A tryptophan on a loop of the target, enclosed by framework side chains of a nanobody, is the most distinctive residue of this site. The target is a proteinase inhibitor I42 chagasin domain-containing protein from Niabella. All structures, and all effects on binding, come from computation rather than experiment.

Target sequence: MEKKITLQIGETVQLQLESLGGAGYSWVIAQNDEQVTGVKLSGTEREPRKNEPVGGSSVTNVSVIGTGKGVSSIKLEQKRIWETDKEPLKTVVIEATVV

Starting nanobody, numbered sequentially along the chain, as is the target: EVQLVESGGGLVQPGGSLRLSCAASGFTFSDYYMHWVRQAPGKGLEWIGRISRRGYTLYAPSLKSLVTISRDNSKNTLYLQMNSLRAEDTATYYCVREPLGDTTHGEAHWGQGTTVTVSS

Here is the predicted structure of the unmutated complex.
Amino acid sequence: MEKKITLQIGETVQLQLESLGGAGYSWVIAQNDEQVTGVKLSGTEREPRKNEPVGGSSVTNVSVIGTGKGVSSIKLEQKRIWETDKEPLKTVVIEATVV
Amino acid sequence: EVQLVESGGGLVQPGGSLRLSCAASGFTFSDYYMHWVRQAPGKGLEWIGRISRRGYTLYAPSLKSLVTISRDNSKNTLYLQMNSLRAEDTATYYCVREPLGDTTHGEAHWGQGTTVTVSS
Repeated sequence: MEKKITLQIGETVQLQLESLGGAGYSWVIAQNDEQVTGVKLSGTEREPRKNEPVGGSSVTNVSVIGTGKGVSSIKLEQKRIWETDKEPLKTVVIEATVV
Repeated sequence: EVQLVESGGGLVQPGGSLRLSCAASGFTFSDYYMHWVRQAPGKGLEWIGRISRRGYTLYAPSLKSLVTISRDNSKNTLYLQMNSLRAEDTATYYCVREPLGDTTHGEAHWGQGTTVTVSS
């Protein structure tokens, strides 16, 4: 998957990704030009509600903040952190232009 | 230097219980999600569960009723409580530190493992 975003310095764009935490998958940052964008991945830090589906939170939040003018090709990978030789389950590419 | 040291393994009878510990040093333990992963002899790695910074847990569905993960951030220690142990729980048990969500190319850090043998 590929997304394109444009943001000003100091602006934050948020996205959500499907979480598979109950199967041991995590989203990780495989690529980012940190001089152009700051990227933060976070899951839910709350107690699951009693009627929530098995696996807890179903989303991972992605915050992208513009930190310097330019273009950053951000690559996020969904993988099991103990499986170093396997292809990620999913890959998301965000092309971020900071003006 | 980041270190994770598991302890508490040993020989236990079927139906027994065991608590494993993972002592962390060289990093701010309270900032990290932590995992337990095990490897039975001759088998691949099996994920047991994950605990968030504030203590919220997720477990492999097949183990959810048998294990409890906890942490004590003041002691830099992660725990795995295992109950109703069976022969198939024989494995080396590892604690694993998940990379932070803002780190490009973040890598997991592993302990050395502690061995649990479930046998009569």

That tryptophan, W82, lies against binder V37, L45, W47 and W110, while neighbouring I81 meets binder H35, E98, P99 and A108. CDR2 faces the charged target loop around E45, and CDR3 forms backbone hydrogen bonds with strand residues I29 and L41. Each mutant is made from the template, the best design so far.

## Mutant 1: R54K, E98R

With R54K and E98R, predicted binding is greatly reduced. In the template, E98 of CDR3 hydrogen-bonds to target S26 and rests on I81, whereas R54 of CDR2 only grazes E45. The mutant cannot be placed reliably. Charge reversal at the more engaged position is the likelier cause, though the mutations are not separated.

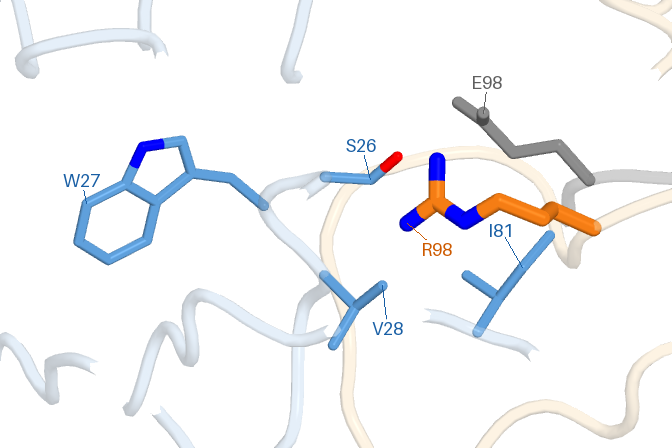
E98R overlaid on the template pose near target S26, V28 and I81, with the old side chain gray, the new one orange and target residues blue. The close-ups each come from a single predicted structure, whose polar contacts are dashed; the text goes by what most predictions agree on, which may be fewer bonds.

## Mutant 2: T104Y

T104Y is predicted to diminish binding. This CDR3 threonine fits against target I29 and Q31 and hydrogen-bonds to E34. Tyrosine carries its hydroxyl much farther out and may not fit, but no dependable pose is available to confirm this.

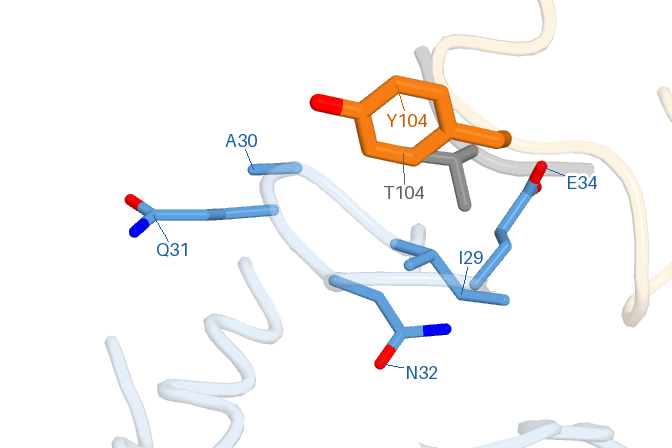
T104Y beside target I29, Q31 and E34.

## Mutant 3: L100E, T104P

The L100E, T104P mutant is far less likely to bind, by the model, and its placement is uncertain. Binder L100 has no persistent target contact to lose. Proline at 104 removes the hydroxyl available to target E34 and may distort the backbone beside binder H105, which pairs with I29. The added charge could also contribute.

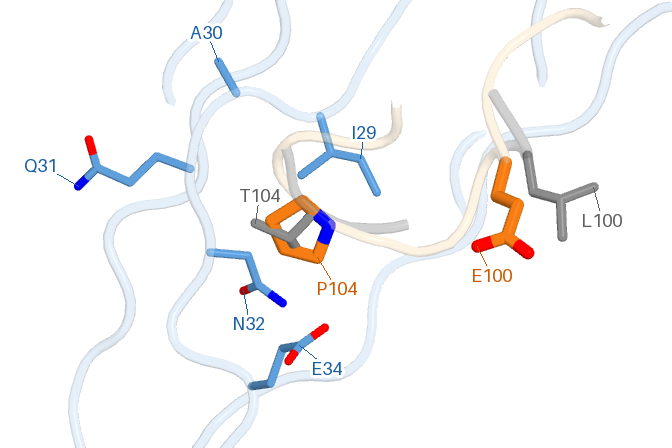
T104P and L100E, with target I29, Q31 and E34.

## Mutant 4: G101Q

G101Q is inferior by the score. Binder G101 pairs backbone to backbone with target L41, and the mutant yields no trustworthy pose. Glycine may permit a conformation or a close approach that glutamine hinders.

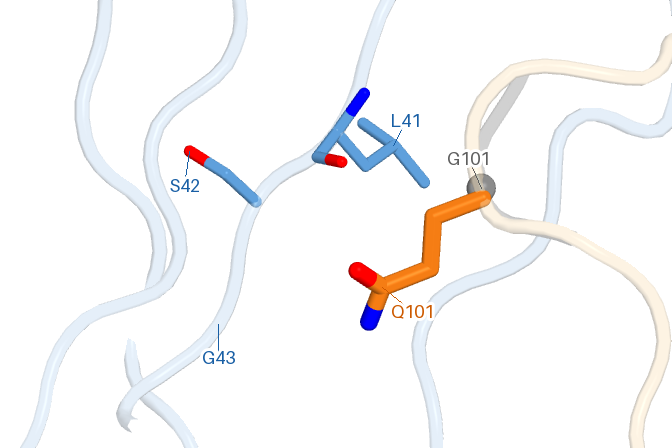
G101Q near target L41, S42 and G43.

## Mutant 5: S52I, T103V

Together, S52I and T103V are predicted to boost binding. In CDR2, position 52 exchanges a hydrogen bond to target E45 for packing against it, while binder Y56 loses its E45 contact in this model. Position 103 only brushes target I29 before and after. Both mutations replace a hydroxyl-bearing side chain with a nonpolar one, and both enter the template.

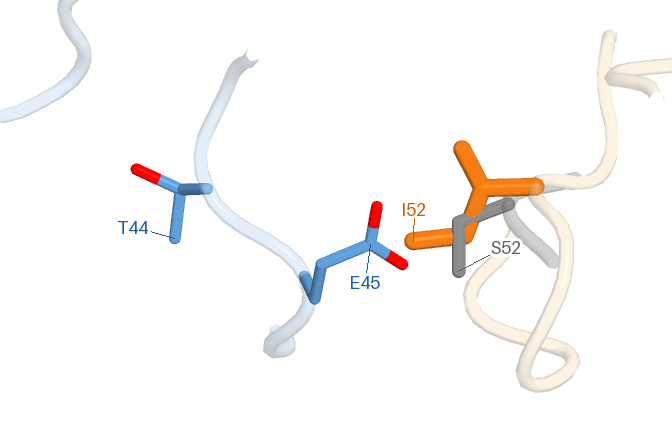
S52I beside target T44 and E45.

## Mutant 6: L58D

Predicted binding is improved by L58D. Leucine contacts target G21, whereas aspartate meets both G21 and G22, and binder R50 now also touches G21. A shorter, polar side chain plausibly suits the exposed backbone of this glycine-rich loop. D58 is carried forward.

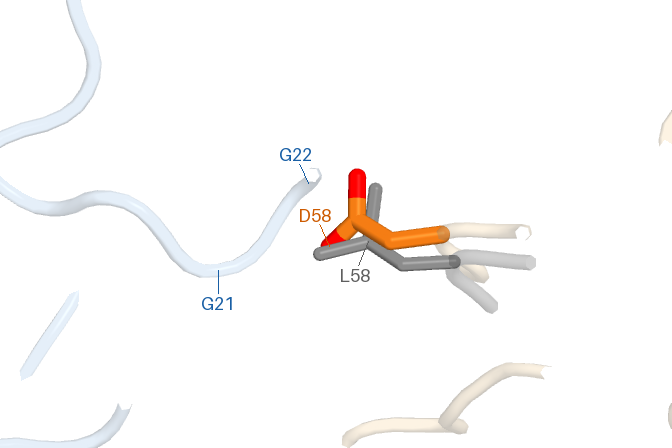
L58D beside target G21 and G22.

## Mutant 7: R50L, R53G

Combining R50L with R53G makes the design far inferior by the score. In the template, R50 lies against target G21 and R53 forms a salt bridge with E45; the mutant has no reliable pose. Removing positive charges near an acidic loop is a reasonable explanation, although each arginine's share is unknown.

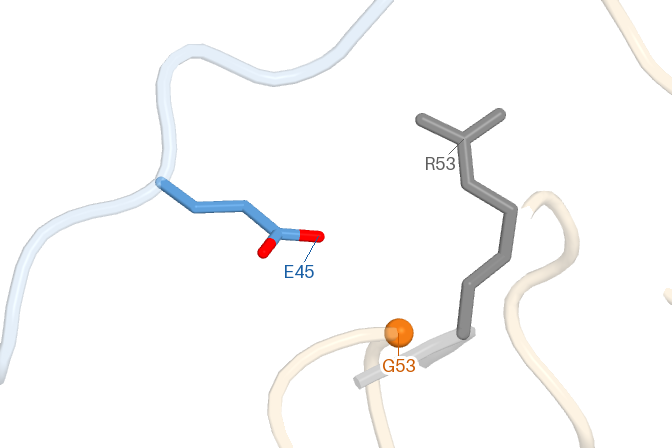
R53G near target E45.

## Mutant 8: Y56D, T104S

Y56D with T104S is predicted to diminish binding sharply. The CDR2 tyrosine spans target E45, R46 and E47, while the aspartate sits near the like-charged target E52. Serine at 104 gives up threonine's contacts with target I29 and Q31 and scarcely reaches E34. Lost packing and repulsion probably outweigh new packing between binder R53 and E45.

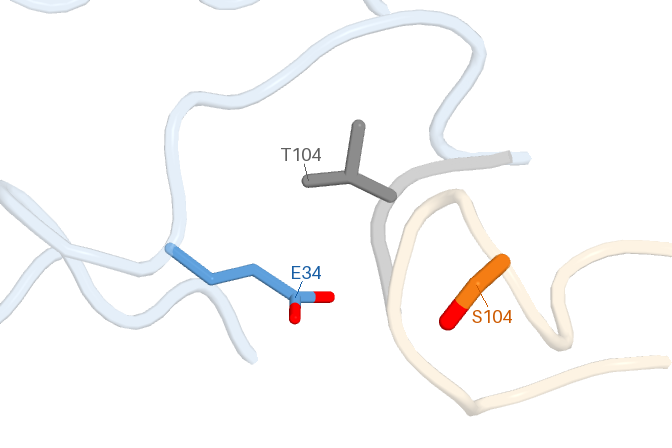
T104S near target E34, with the template overlaid on the mutant pose.

## Mutant 9: I52S

The reversion I52S is less likely to bind, by the model. Serine recovers its hydrogen bond to target E45, and binder R50 gains one to S26, but the isoleucine packing is gone. This isolates position 52 and suggests that covering E45 is worth more here than a small polar contact. I52 stays.

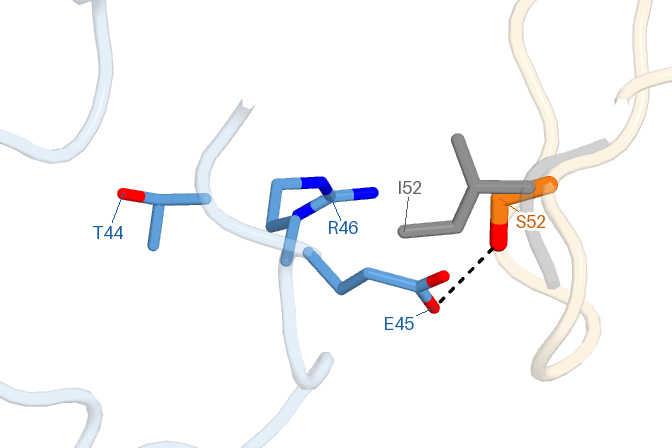
I52S beside target T44, E45 and R46.

## Mutant 10: R50T, D102E

After R50T and D102E, predicted binding is strongly reduced. The pose shifts: position 50 moves from target G21 to G22, and position 102 leaves K40 for a backbone hydrogen bond with I29. Binder H35 slides from I81 to G24 and W82, Y33 trades its E45 hydrogen bond for packing, and Y56 loses target R46. Neither mutation alone can be assigned this rearrangement.

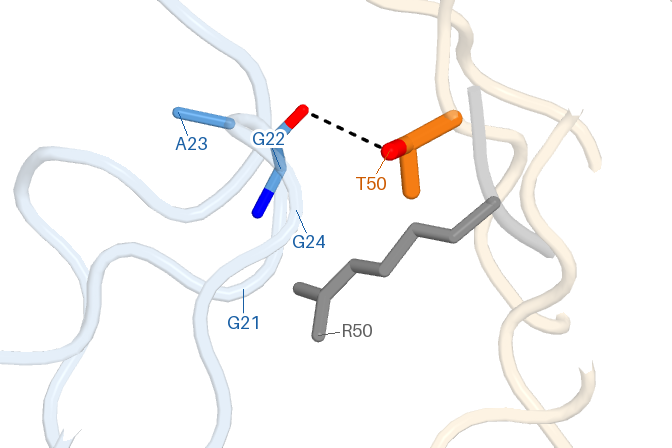
R50T beside the target loop from G21 to G24.

## Mutant 11: Y56Q, D102T

The Y56Q, D102T mutant is inferior by the score. Glutamine merely skims target T44, abandoning the ring's contacts with E45, R46 and E47, while position 102 still rests on K40. Binder R50 also leaves G21, and Y33 gains a hydrogen bond to the G43 backbone. The lost aromatic surface seems the likeliest cost.

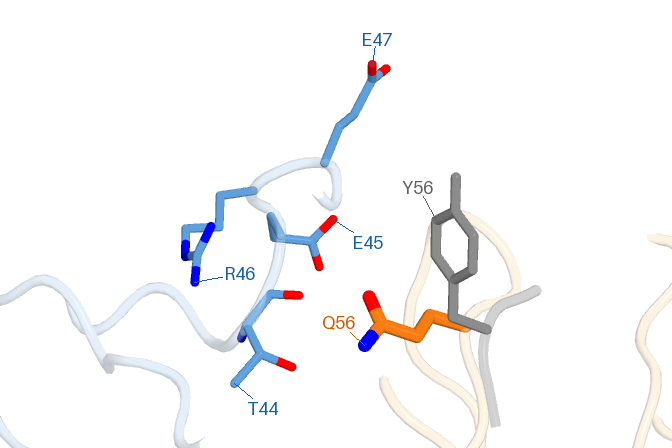
Y56Q near target T44, E45, R46 and E47.

## Mutant 12: Y33L, H35D

Y33L and H35D leave the nanobody much less likely to bind, by the model. In the template, these CDR1 residues hydrogen-bond to target E45 and contact I81, respectively, and neither replacement keeps a stable contact. Aspartate is probably a poor neighbour for nonpolar I81. New hydrogen bonds from binder R50 and D58 to the target backbone do not compensate.

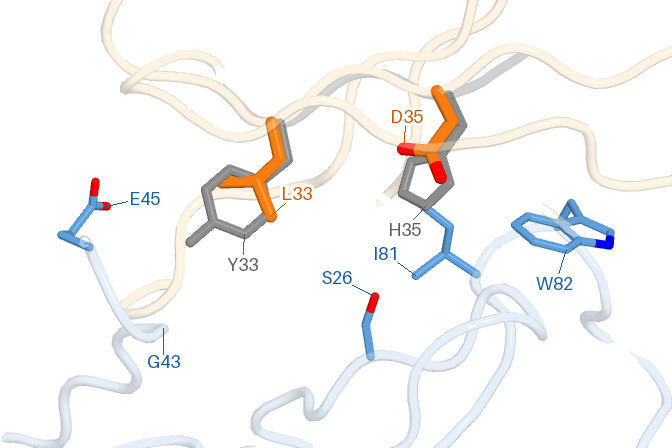
Y33L and H35D, with target E45, I81 and W82.

## Mutant 13: A108P

A108P is far inferior by the score. Both alanine and proline lie against target I81, so the contacts do not explain the result. Proline may constrain the base of CDR3 unfavourably.

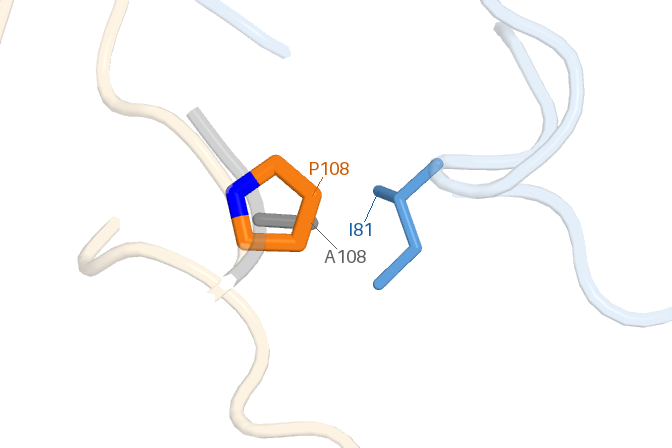
A108P beside target I81.

## Mutant 14: D102I, H105V

Predicted binding is greatly reduced by D102I with H105V. In the template, D102 contacts target K40, and H105 hydrogen-bonds to the backbone of I29 and A30. The mutations might disturb this strand pairing or remove a useful polar group near the lysine, but the mutant's pose is too uncertain to tell.

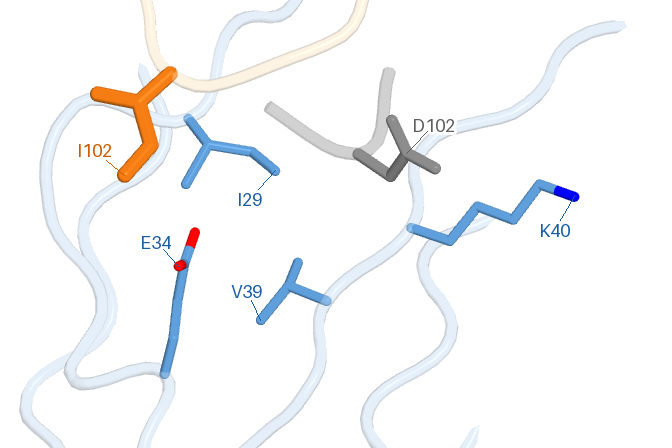
D102I overlaid on the template pose near target I29, E34, V39 and K40.

## Mutant 15: V103T

The reversion V103T is predicted to diminish binding. Both residues make only glancing contact with target I29, leaving the difference unexplained. The comparison nevertheless supports a separate contribution from valine, which remains in the template.

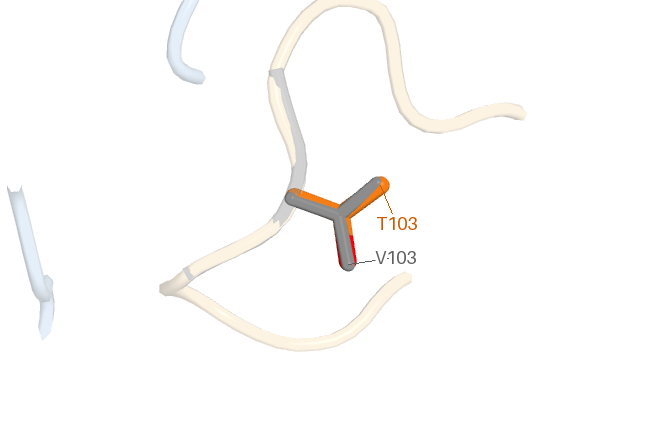
V103T, with no target residue close enough to be drawn.

## Mutant 16: I52Y, D102T

The I52Y, D102T mutant is superior by the score. Tyrosine extends the packing at 52 from target E45 to T44, while threonine preserves the K40 contact. Binder Y33 gains packing on E45, and R50 replaces simple contact with G21 by hydrogen bonds to the backbone of target G21 and Y25. Broader coverage would fit the trend from serine to isoleucine to tyrosine, but D102T is never tested alone. Both mutations are carried forward.

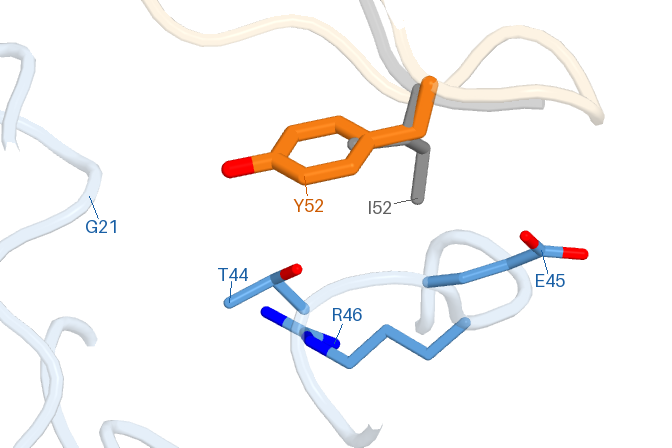
I52Y near target G21, T44, E45 and R46.

## Mutant 17: Y33W, R54L

With Y33W and R54L, predicted binding is reduced. Tryptophan replaces tyrosine's packing on target E45 with a hydrogen bond and reaches G43. Leucine touches E45 but forfeits the salt bridge that R54 makes with E47 in this template. Target I81 also loses binder E98 and gains V96. The missing charge pair may be responsible, though the mutations are not separated, and neither is kept.

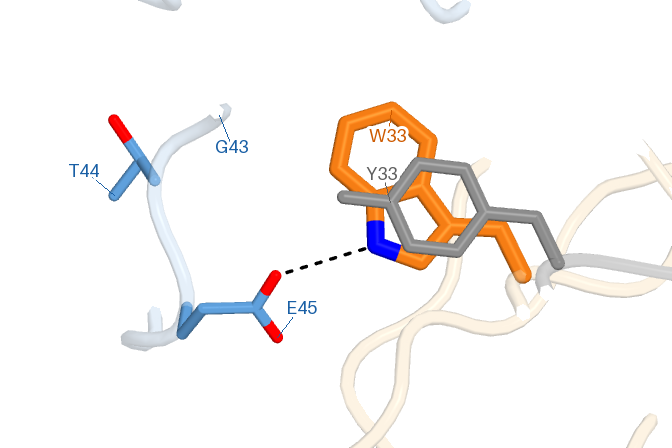
Y33W beside target G43, T44 and E45.

## Final design and target preferences

The best design overall is mutant 16, which carries S52Y, L58D, D102T and T103V relative to the start. It is far superior to the starting nanobody by the score, and its interface is predicted with confidence.

Final sequence: EVQLVESGGGLVQPGGSLRLSCAASGFTFSDYYMHWVRQAPGKGLEWIGRIYRRGYTDYAPSLKSLVTISRDNSKNTLYLQMNSLRAEDTATYYCVREPLGTVTHGEAHWGQGTTVTVSS

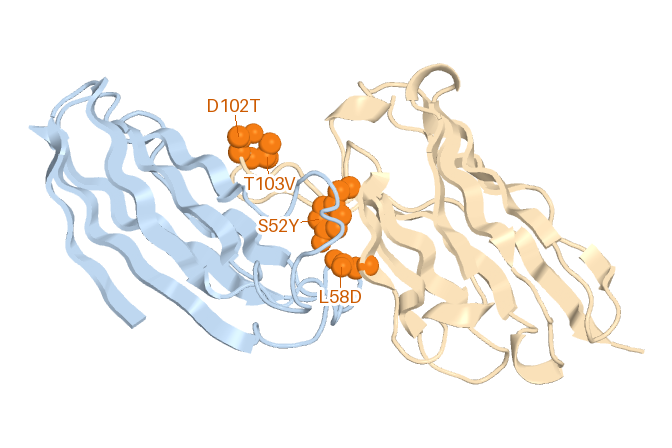
The final complex, with the target pale blue, the binder pale orange and side chains that differ from the start as orange spheres.

The predictions favor a binder that surrounds target W82 with nonpolar framework residues (V37, L45, W47 and W110, none varied here) and covers I81 with H35, E98, P99 and A108. Against the target loop from T44 to P48, they favor tyrosines at 33, 52 and 56, with arginines at 53 and 54 to pair with E45 and E47. The glycine-rich loop is best met by a short, polar D58 and by R50, which hydrogen-bonds to its backbone.

Along the target strands, the preferred CDR3 keeps G101 and H105 for backbone pairing, T102 against K40, valine at 103, and a threonine at 104 that combines packing with a hydrogen bond to E34. The predictions disfavor glutamine at 101, tyrosine at 104 and proline at 108. Paired mutations also caution against removing the CDR2 arginines or the ring at 56, placing acids at 35 or 56, and reversing the charge at 98.